Side-chain substitutions in a minibinder against a DUF4286 family protein

Target, a DUF4286 family protein from Sodaliphilus pleomorphus: MIVFNTTFHVGEAHCQEFLAWLREEYVPRATAHGVLIHPRLHRIMGHRGADADGGVSYALQLEVASLGQLQRWNLAVGKDLMARMASRFGSRVVAFSTMMEKLEL

Starting design, a 94-residue minibinder: LYILELYIKFPKSLLEEVNNESIRIFLELVKKPGGAPALTVLIIKDDDGNVIIEVTLIAFSKKAAEEFKERLEKALKELDGVTLKVVSEEEVNN

The two are predicted to dock like this:
Amino acid sequence: MIVFNTTFHVGEAHCQEFLAWLREEYVPRATAHGVLIHPRLHRIMGHRGADADGGVSYALQLEVASLGQLQRWNLAVGKDLMARMASRFGSRVVAFSTMMEKLEL
Amino acid sequence: LYILELYIKFPKSLLEEVNNESIRIFLELVKKPGGAPALTVLIIKDDDGNVIIEVTLIAFSKKAAEEFKERLEKALKELDGVTLKVVSEEEVNN
Repeated sequence: MIVFNTTFHVGEAHCQEFLAWLREEYVPRATAHGVLIHPRLHRIMGHRGADADGGVSYALQLEVASLGQLQRWNLAVGKDLMARMASRFGSRVVAFSTMMEKLEL
Repeated sequence: LYILELYIKFPKSLLEEVNNESIRIFLELVKKPGGAPALTVLIIKDDDGNVIIEVTLIAFSKKAAEEFKERLEKALKELDGVTLKVVSEEEVNN
């Protein structure tokens, strides 16, 4: 199982609006076809630079069964969602997405 | 908005550097204000065991996307055998 991790850095004054958008639009659309599942959201504490500029970082993790499914999802859904984020928030929100392997404990 | 899709190919002899340098470069580029609000990085392996990094960039303008590509090319210039290919470009009106 692969974890698709997106880290968002959000201007402090925009965190409530961003989290509402994430919960109401991003996550429902990202998970709509059952390809990406099990959304998990965390606020990153102690992020370097966040205290100085007033920004807050969040990590959203989604699970996917294979790299091929993730690549197809990004083409069909993911890049459009990032374009929608950019249109809504401009430079107030920045996102970086990558992948990790889920290991069992 | 401008969507840029890149492939960066690393010879398998450089695989250790892919993990460290590529992540560091992308994190620095995502932090730049006014340039590119979103960056997605997928790491895949080709049939010969080389690593391809698939990069999807959402930039505010074509100029910002071109500047991102130039900064990335400069950072990769010192890695022998690394290539960068533009796979697609799309202007998106909002």

The site combined a target strand, around Val94 to Met99, with a neighboring helical surface between Leu67 and Ser87. The binder's second strand paired with target Ala95 and Ser97 through backbone hydrogen bonds, while its first helix lay against target Val94 and Phe96. All structures were computed, and the binding outcomes are predictions drawn from them, not measurements.

Trial 1 combined Ala38Tyr and Leu42Gly in the binder's second strand and came out behind the starting design in the prediction. Ala38 had rested on target Met82, and Leu42 on target Leu70, Gln71 and Met99. Neither replacement kept a stable contact, and the binder sat differently. Crowding by tyrosine or the loss of leucine's nonpolar surface could have been responsible.

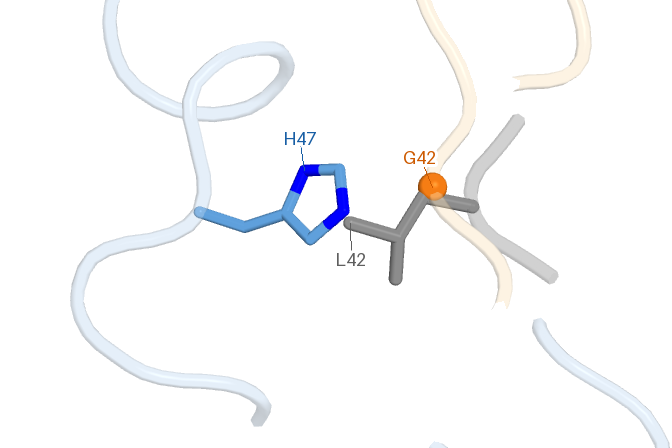
Leu42Gly near target His47, with the old binder overlaid on the new pose, the old side chain in gray, the new residue in orange and the target in blue. Only one of the repeated predictions is pictured each time, with dashes for its possible hydrogen bonds; the text follows the consensus of the predictions, so the two can differ.

In trial 2, Leu39Val with Phe60Tyr came out far ahead in the prediction. On the pairing strand, Val39 kept the backbone bonds to target Ala95 and Ser97 and the contact with target Phe96. Tyr60, in a loop, still lay against target Gly90 and Ser91. Binder Lys31 took over from Phe26 against target Phe96. Valine's preference for strands may have helped, but such similar contacts did not explain the gain. Both substitutions were carried forward.

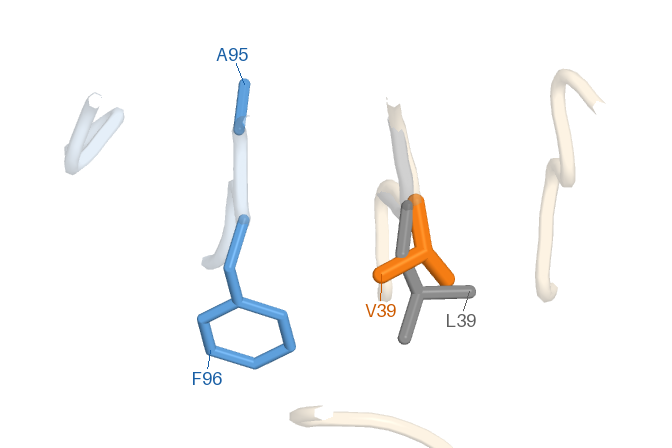
Leu39Val beside target Ala95 and Phe96.

Trial 3, Ile44Val with Ile58Asn, fell far behind the best design so far in the prediction. Position 44, in the second strand, traded target Gln71 for Leu67. Asn58, in the third strand, still touched target Met82 and added a hydrogen bond to the backbone of target Lys79, while binder Tyr7 lost its bond to target Gln71. A polar amide may be a poor partner for methionine.

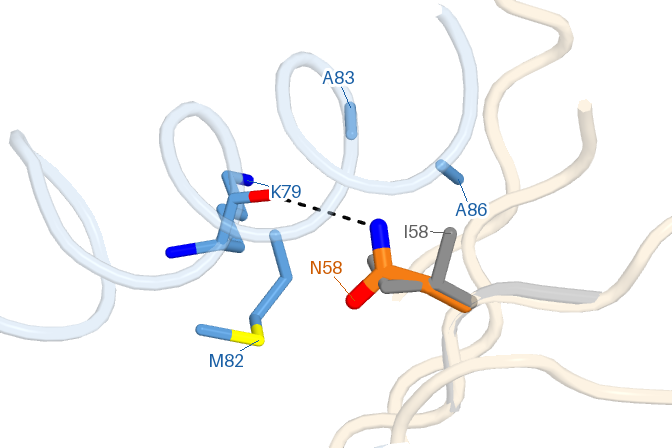
Ile58Asn with target Lys79, Met82, Ala83 and Ala86.

Trial 4 introduced Leu1Phe and Lys31Phe, and the prediction put it far behind. At the start of the binder's first strand, contact slid from target Ala83 and Ala86 to Ala86 and Ser87. In the first helix, Phe31 gave up the lysine's contact with target Phe96 and only grazed target Val94. The larger rings apparently found no better fit.

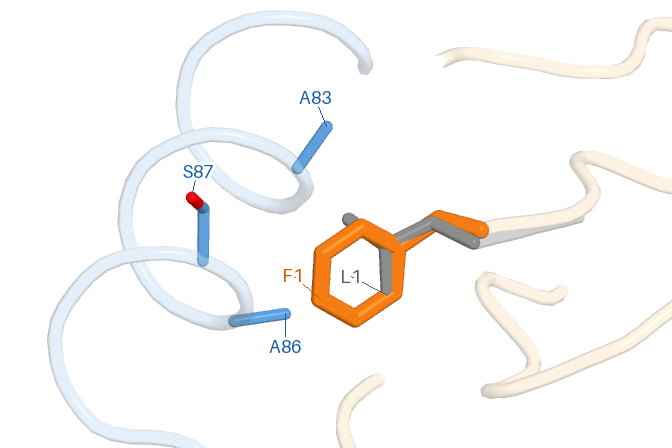
Leu1Phe with target Ala83, Ala86 and Ser87.

Leu1Ala alone, in trial 5, came out behind in the prediction. Alanine made no lasting contact where leucine had covered target Ala83 and Ala86. Despite new contacts elsewhere with target Lys79 and Leu67, the result suggested that this patch needs a longer nonpolar side chain.

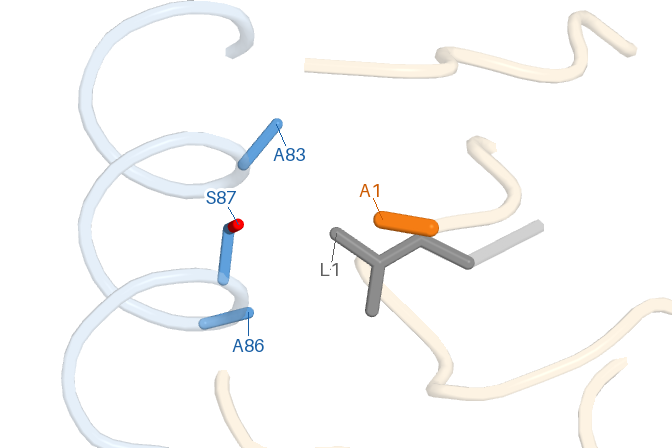
Leu1Ala with target Ala83, Ala86 and Ser87.

Trial 6 paired Glu54Lys with Tyr60Phe and finished far behind in the prediction. Glu54, in the third strand, had hydrogen-bonded to target Gln71, which lysine scarcely reached. Phe60 retained the contacts with target Gly90 and Ser91. Lysine cannot accept a hydrogen bond as glutamate does, although the missing tyrosine hydroxyl may also have mattered.

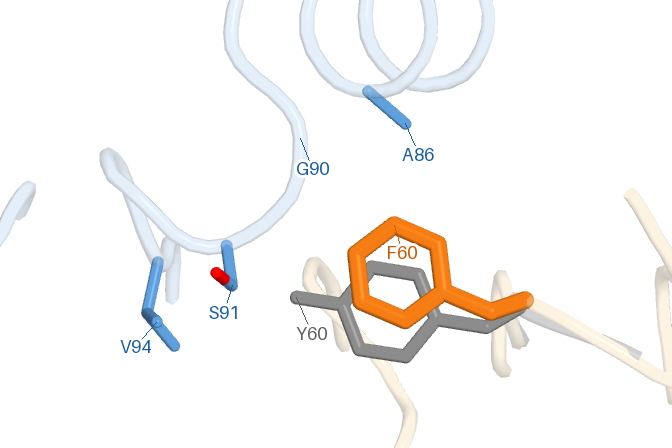
Tyr60Phe with target Ala86, Gly90, Ser91 and Val94.

Glu54Gln and Ile58Ala, in trial 7, also came out far behind in the prediction. Gln54 preserved the hydrogen bond to target Gln71 but not the packing against it. Ala58 still met target Met82, with less nonpolar surface to offer. Either the lost charge or the smaller side chain could account for the drop.

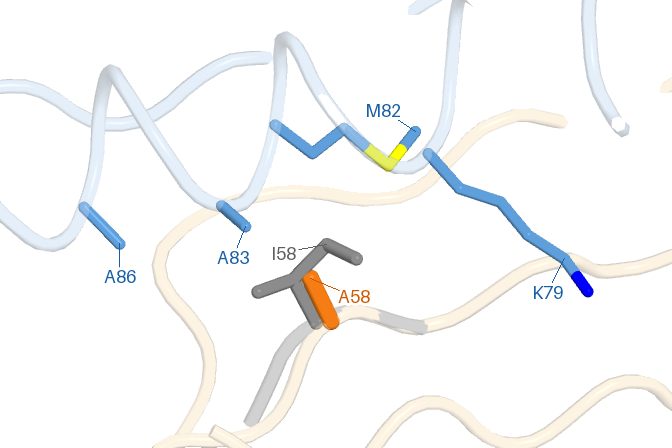
Ile58Ala with target Lys79, Met82, Ala83 and Ala86.

For trial 8, Lys31Ile with Glu54Tyr, the predicted result was again far behind. Ile31 lost touch with target Phe96, and Tyr54 exchanged the hydrogen bond to target Gln71 for glancing contact with target Asn74 and Leu75. Every replacement of Glu54 had now fared badly, though always alongside another substitution.

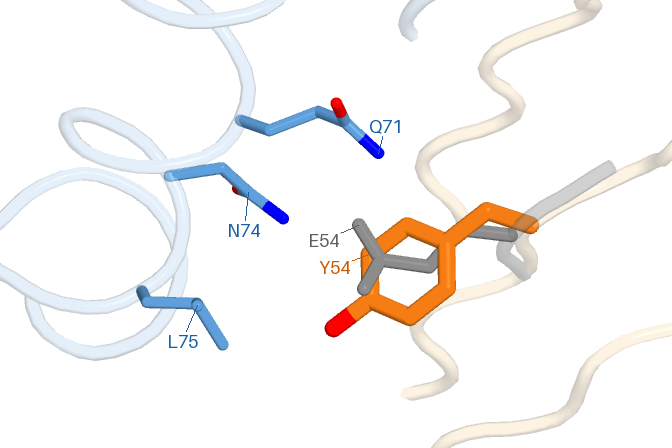
Glu54Tyr with target Gln71, Asn74 and Leu75.

Trial 9 made Leu42Ile and Tyr60His and came out behind in the prediction. Leu42 had been lodged among target Phe4, Leu70, Asn74 and Met99; isoleucine lost Phe4 and picked up Gln71. His60 kept target Gly90 but not Ser91. Branching nearer the backbone may have suited the pocket less well, but the effect was not separable from that of histidine.

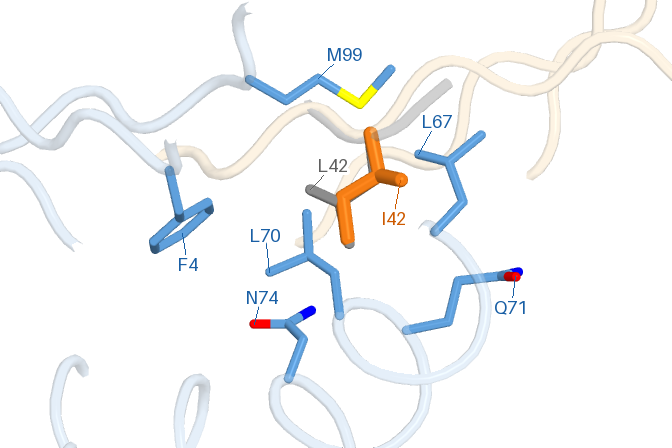
Leu42Ile among target Phe4, Leu67, Leu70, Gln71, Asn74 and Met99.

In trial 10, Glu5Ser with Val39Ser landed far behind in the prediction, and no reliable binding pose emerged. Glu5, in the first strand, had formed a salt bridge with target Lys79, and Val39 had joined strand pairing to contact with target Phe96. Serine offers neither the charge nor the nonpolar bulk, so either loss may have unsettled the complex.

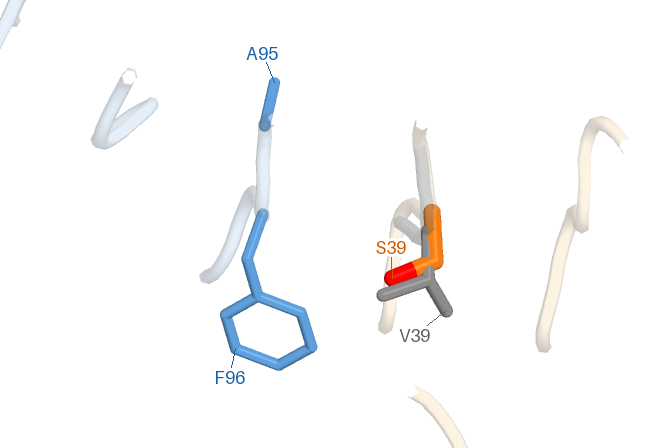
Val39Ser with target Ala95 and Phe96.

Trial 11 tested Glu67Arg, in the binder's second helix, which came out behind in the prediction. Neither side chain made steady contact with the target. Binder Ile44 gained target Leu67 and binder Leu42 lost target Asn74, but these distant shifts gave no clear explanation.

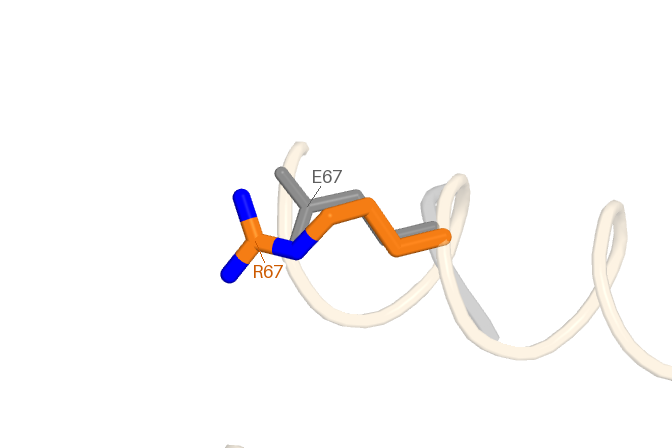
Glu67Arg, with no target residue close enough to be drawn.

Asn19Gln and Thr40Ile, in trial 12, moved ahead in the prediction. Position 19, in the first helix, stayed clear of the target. On the pairing strand, Ile40 kept threonine's contacts with target Phe4 and Ser97 and also reached target Asn74 and Met82. Binder Ile23 and Phe26 settled onto target Phe96 as Lys31 and Val41 left it. Fuller nonpolar packing at position 40 was a plausible cause, though it was not tested alone. Both substitutions were retained.

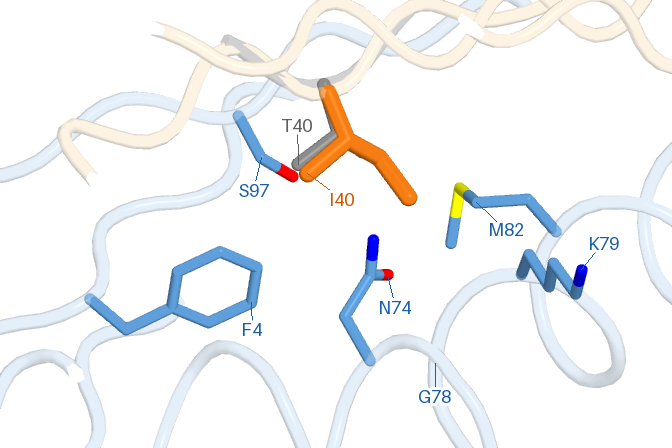
Thr40Ile among target Phe4, Asn74, Gly78, Lys79, Met82 and Ser97.

Trial 13, Leu42His with Ile58Val, came out far behind the best design so far in the prediction. His42 abandoned the pocket of target Phe4, Leu70, Asn74 and Met99 and made a backbone bond with target Ser97 as the pose shifted. Val58 only brushed target Met82, Ala83 and Ala86. A polar ring probably suited the largely nonpolar pocket poorly.

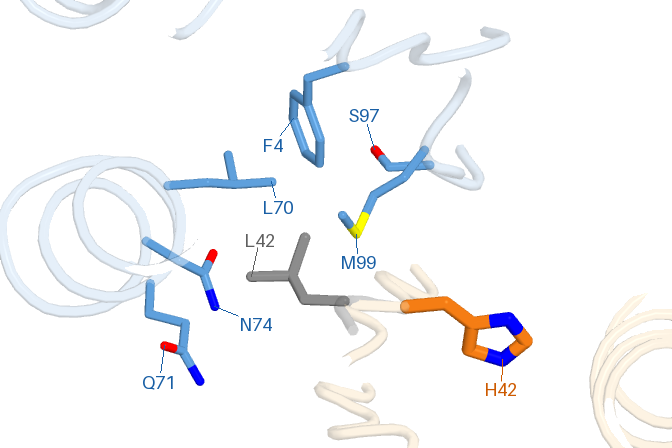
Leu42His with target Phe4, Leu70, Gln71, Asn74, Ser97 and Met99.

Trial 14 placed Phe26Lys and Val30Met in the first helix, and the prediction left it far behind. Lys26 kept contact with target Ala95 and Phe96 and added a hydrogen bond to the Ala95 backbone. Met30 extended from target Val94 to His9. The added contacts may not have repaid the cost of putting a charge in place of a packed aromatic ring.

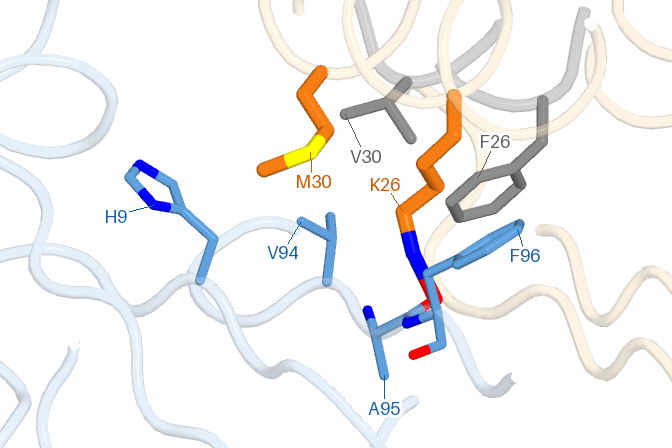
Phe26Lys and Val30Met with target His9, Val94, Ala95 and Phe96.

Pro37Ala, the sole substitution in trial 15, came out ahead in the prediction and was carried forward. At the start of the pairing strand, alanine kept both the contact with target Ala86 and the backbone bond with target Ala95. Binder Tyr60 gained contact with target Ala86 and Gly90, while binder Thr56 lost target Lys79. Removing the rigid proline ring may have let the strand and nearby loop settle more closely.

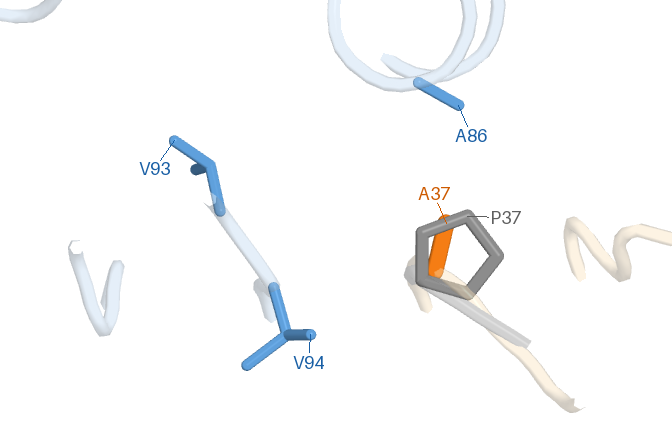
Pro37Ala with target Ala86, Val93 and Val94.

In trial 16, Leu1Val with Leu42Asp dropped far behind the best design so far in the prediction. Val1 reached target Ala83 but no longer Ala86. Asp42 kept target Leu70 and hydrogen-bonded to target Asn74, but lost target Phe4 and Met99; binder Ile40 and Thr56 also let go of that asparagine. A carboxylate in this pocket was probably costly.

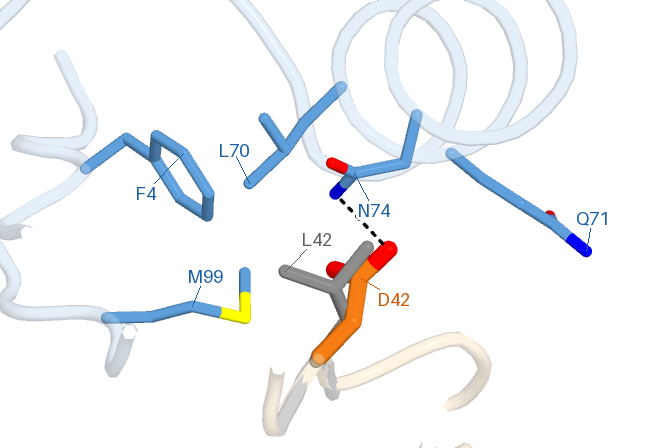
Leu42Asp with target Phe4, Leu70, Gln71, Asn74 and Met99.

Trial 17 combined Ala38Ser and Ile58Val and came out about level in the prediction, so neither was kept. Ser38 still touched target Met82 and Ala95, and Val58 still touched target Met82. This tolerance of valine pointed to His42 as the likelier problem in trial 13.

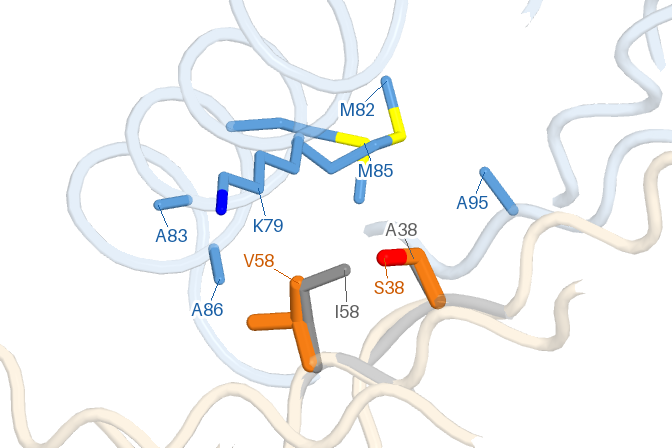
Ala38Ser and Ile58Val with target Lys79, Met82, Ala83, Met85, Ala86 and Ala95.

Ala38Ser with Lys74Glu, in trial 18, was likewise about even in the prediction and was not kept. Ser38 held the same contacts and added a hydrogen bond to the backbone of target Ala95, without evident benefit. Binder position 74, in the second helix, had no stable target contact with either charge.

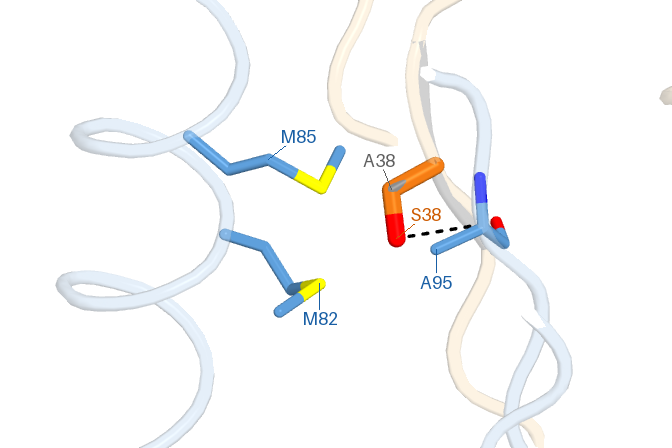
Ala38Ser with target Met82, Met85 and Ala95.

Trial 19, Val39Phe, came out behind in the prediction. Phe39 kept the backbone bonds and the contact with target Phe96, but binder Phe26 lost target Ala95 and Phe96, and binder Ala37 lost target Ala86. The ring appeared to crowd out its neighbors.

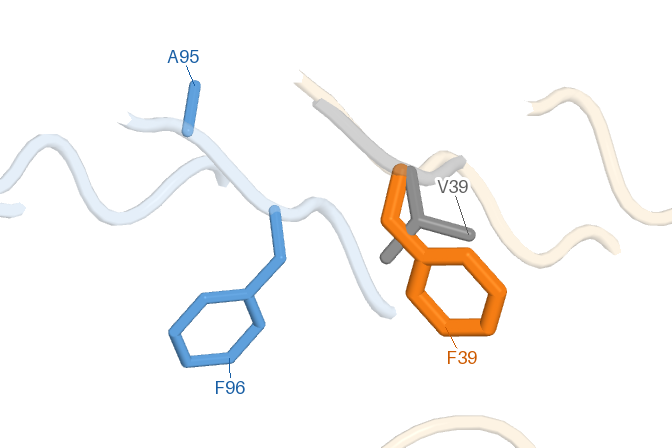
Val39Phe beside target Ala95 and Phe96.

The best design overall came from trial 15 and carried Asn19Gln, Pro37Ala, Leu39Val, Thr40Ile and Phe60Tyr. It came out far ahead of the starting design in the prediction, with a confidently modeled interface.

Final design: LYILELYIKFPKSLLEEVQNESIRIFLELVKKPGGAAAVIVLIIKDDDGNVIIEVTLIAYSKKAAEEFKERLEKALKELDGVTLKVVSEEEVNN

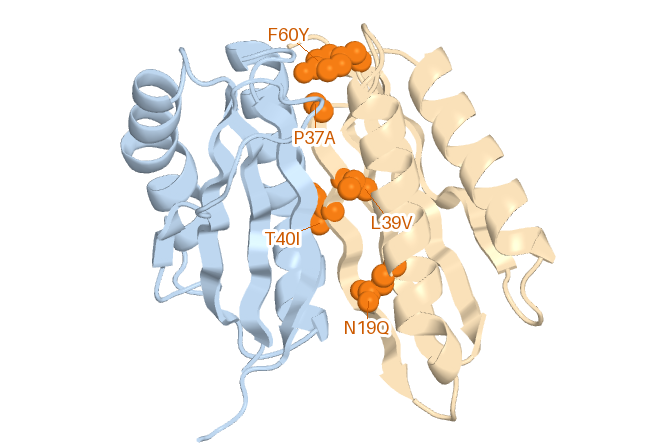
The final complex, with the target in pale blue, the binder in pale orange and the side chains that differ from the start as orange spheres.

Overall, the predictions favored a binder strand paired with target Ala95 and Ser97 and lined with well-fitted nonpolar side chains. On the binder, that meant alanine over proline at 37, a small residue at 38, valine at 39, isoleucine at 40 and leucine at 42, the last two filling the space around target Phe4 and Asn74. Around this strand, the favored design used Leu1 on target Ala83 and Ala86, Ile23 and Phe26 on target Phe96, Tyr60 by target Gly90, and Ile58 on target Met82, where valine also served. It kept binder Glu5 for the salt bridge to target Lys79 and retained Glu54, although these preferences, like several others, rested on paired substitutions.

The predictions disfavored alanine at binder position 1, phenylalanine at 39, and designs with glycine, histidine or aspartate at 42 or lysine at 26. A new hydrogen bond did not rescue any design that gave up nonpolar packing to make it.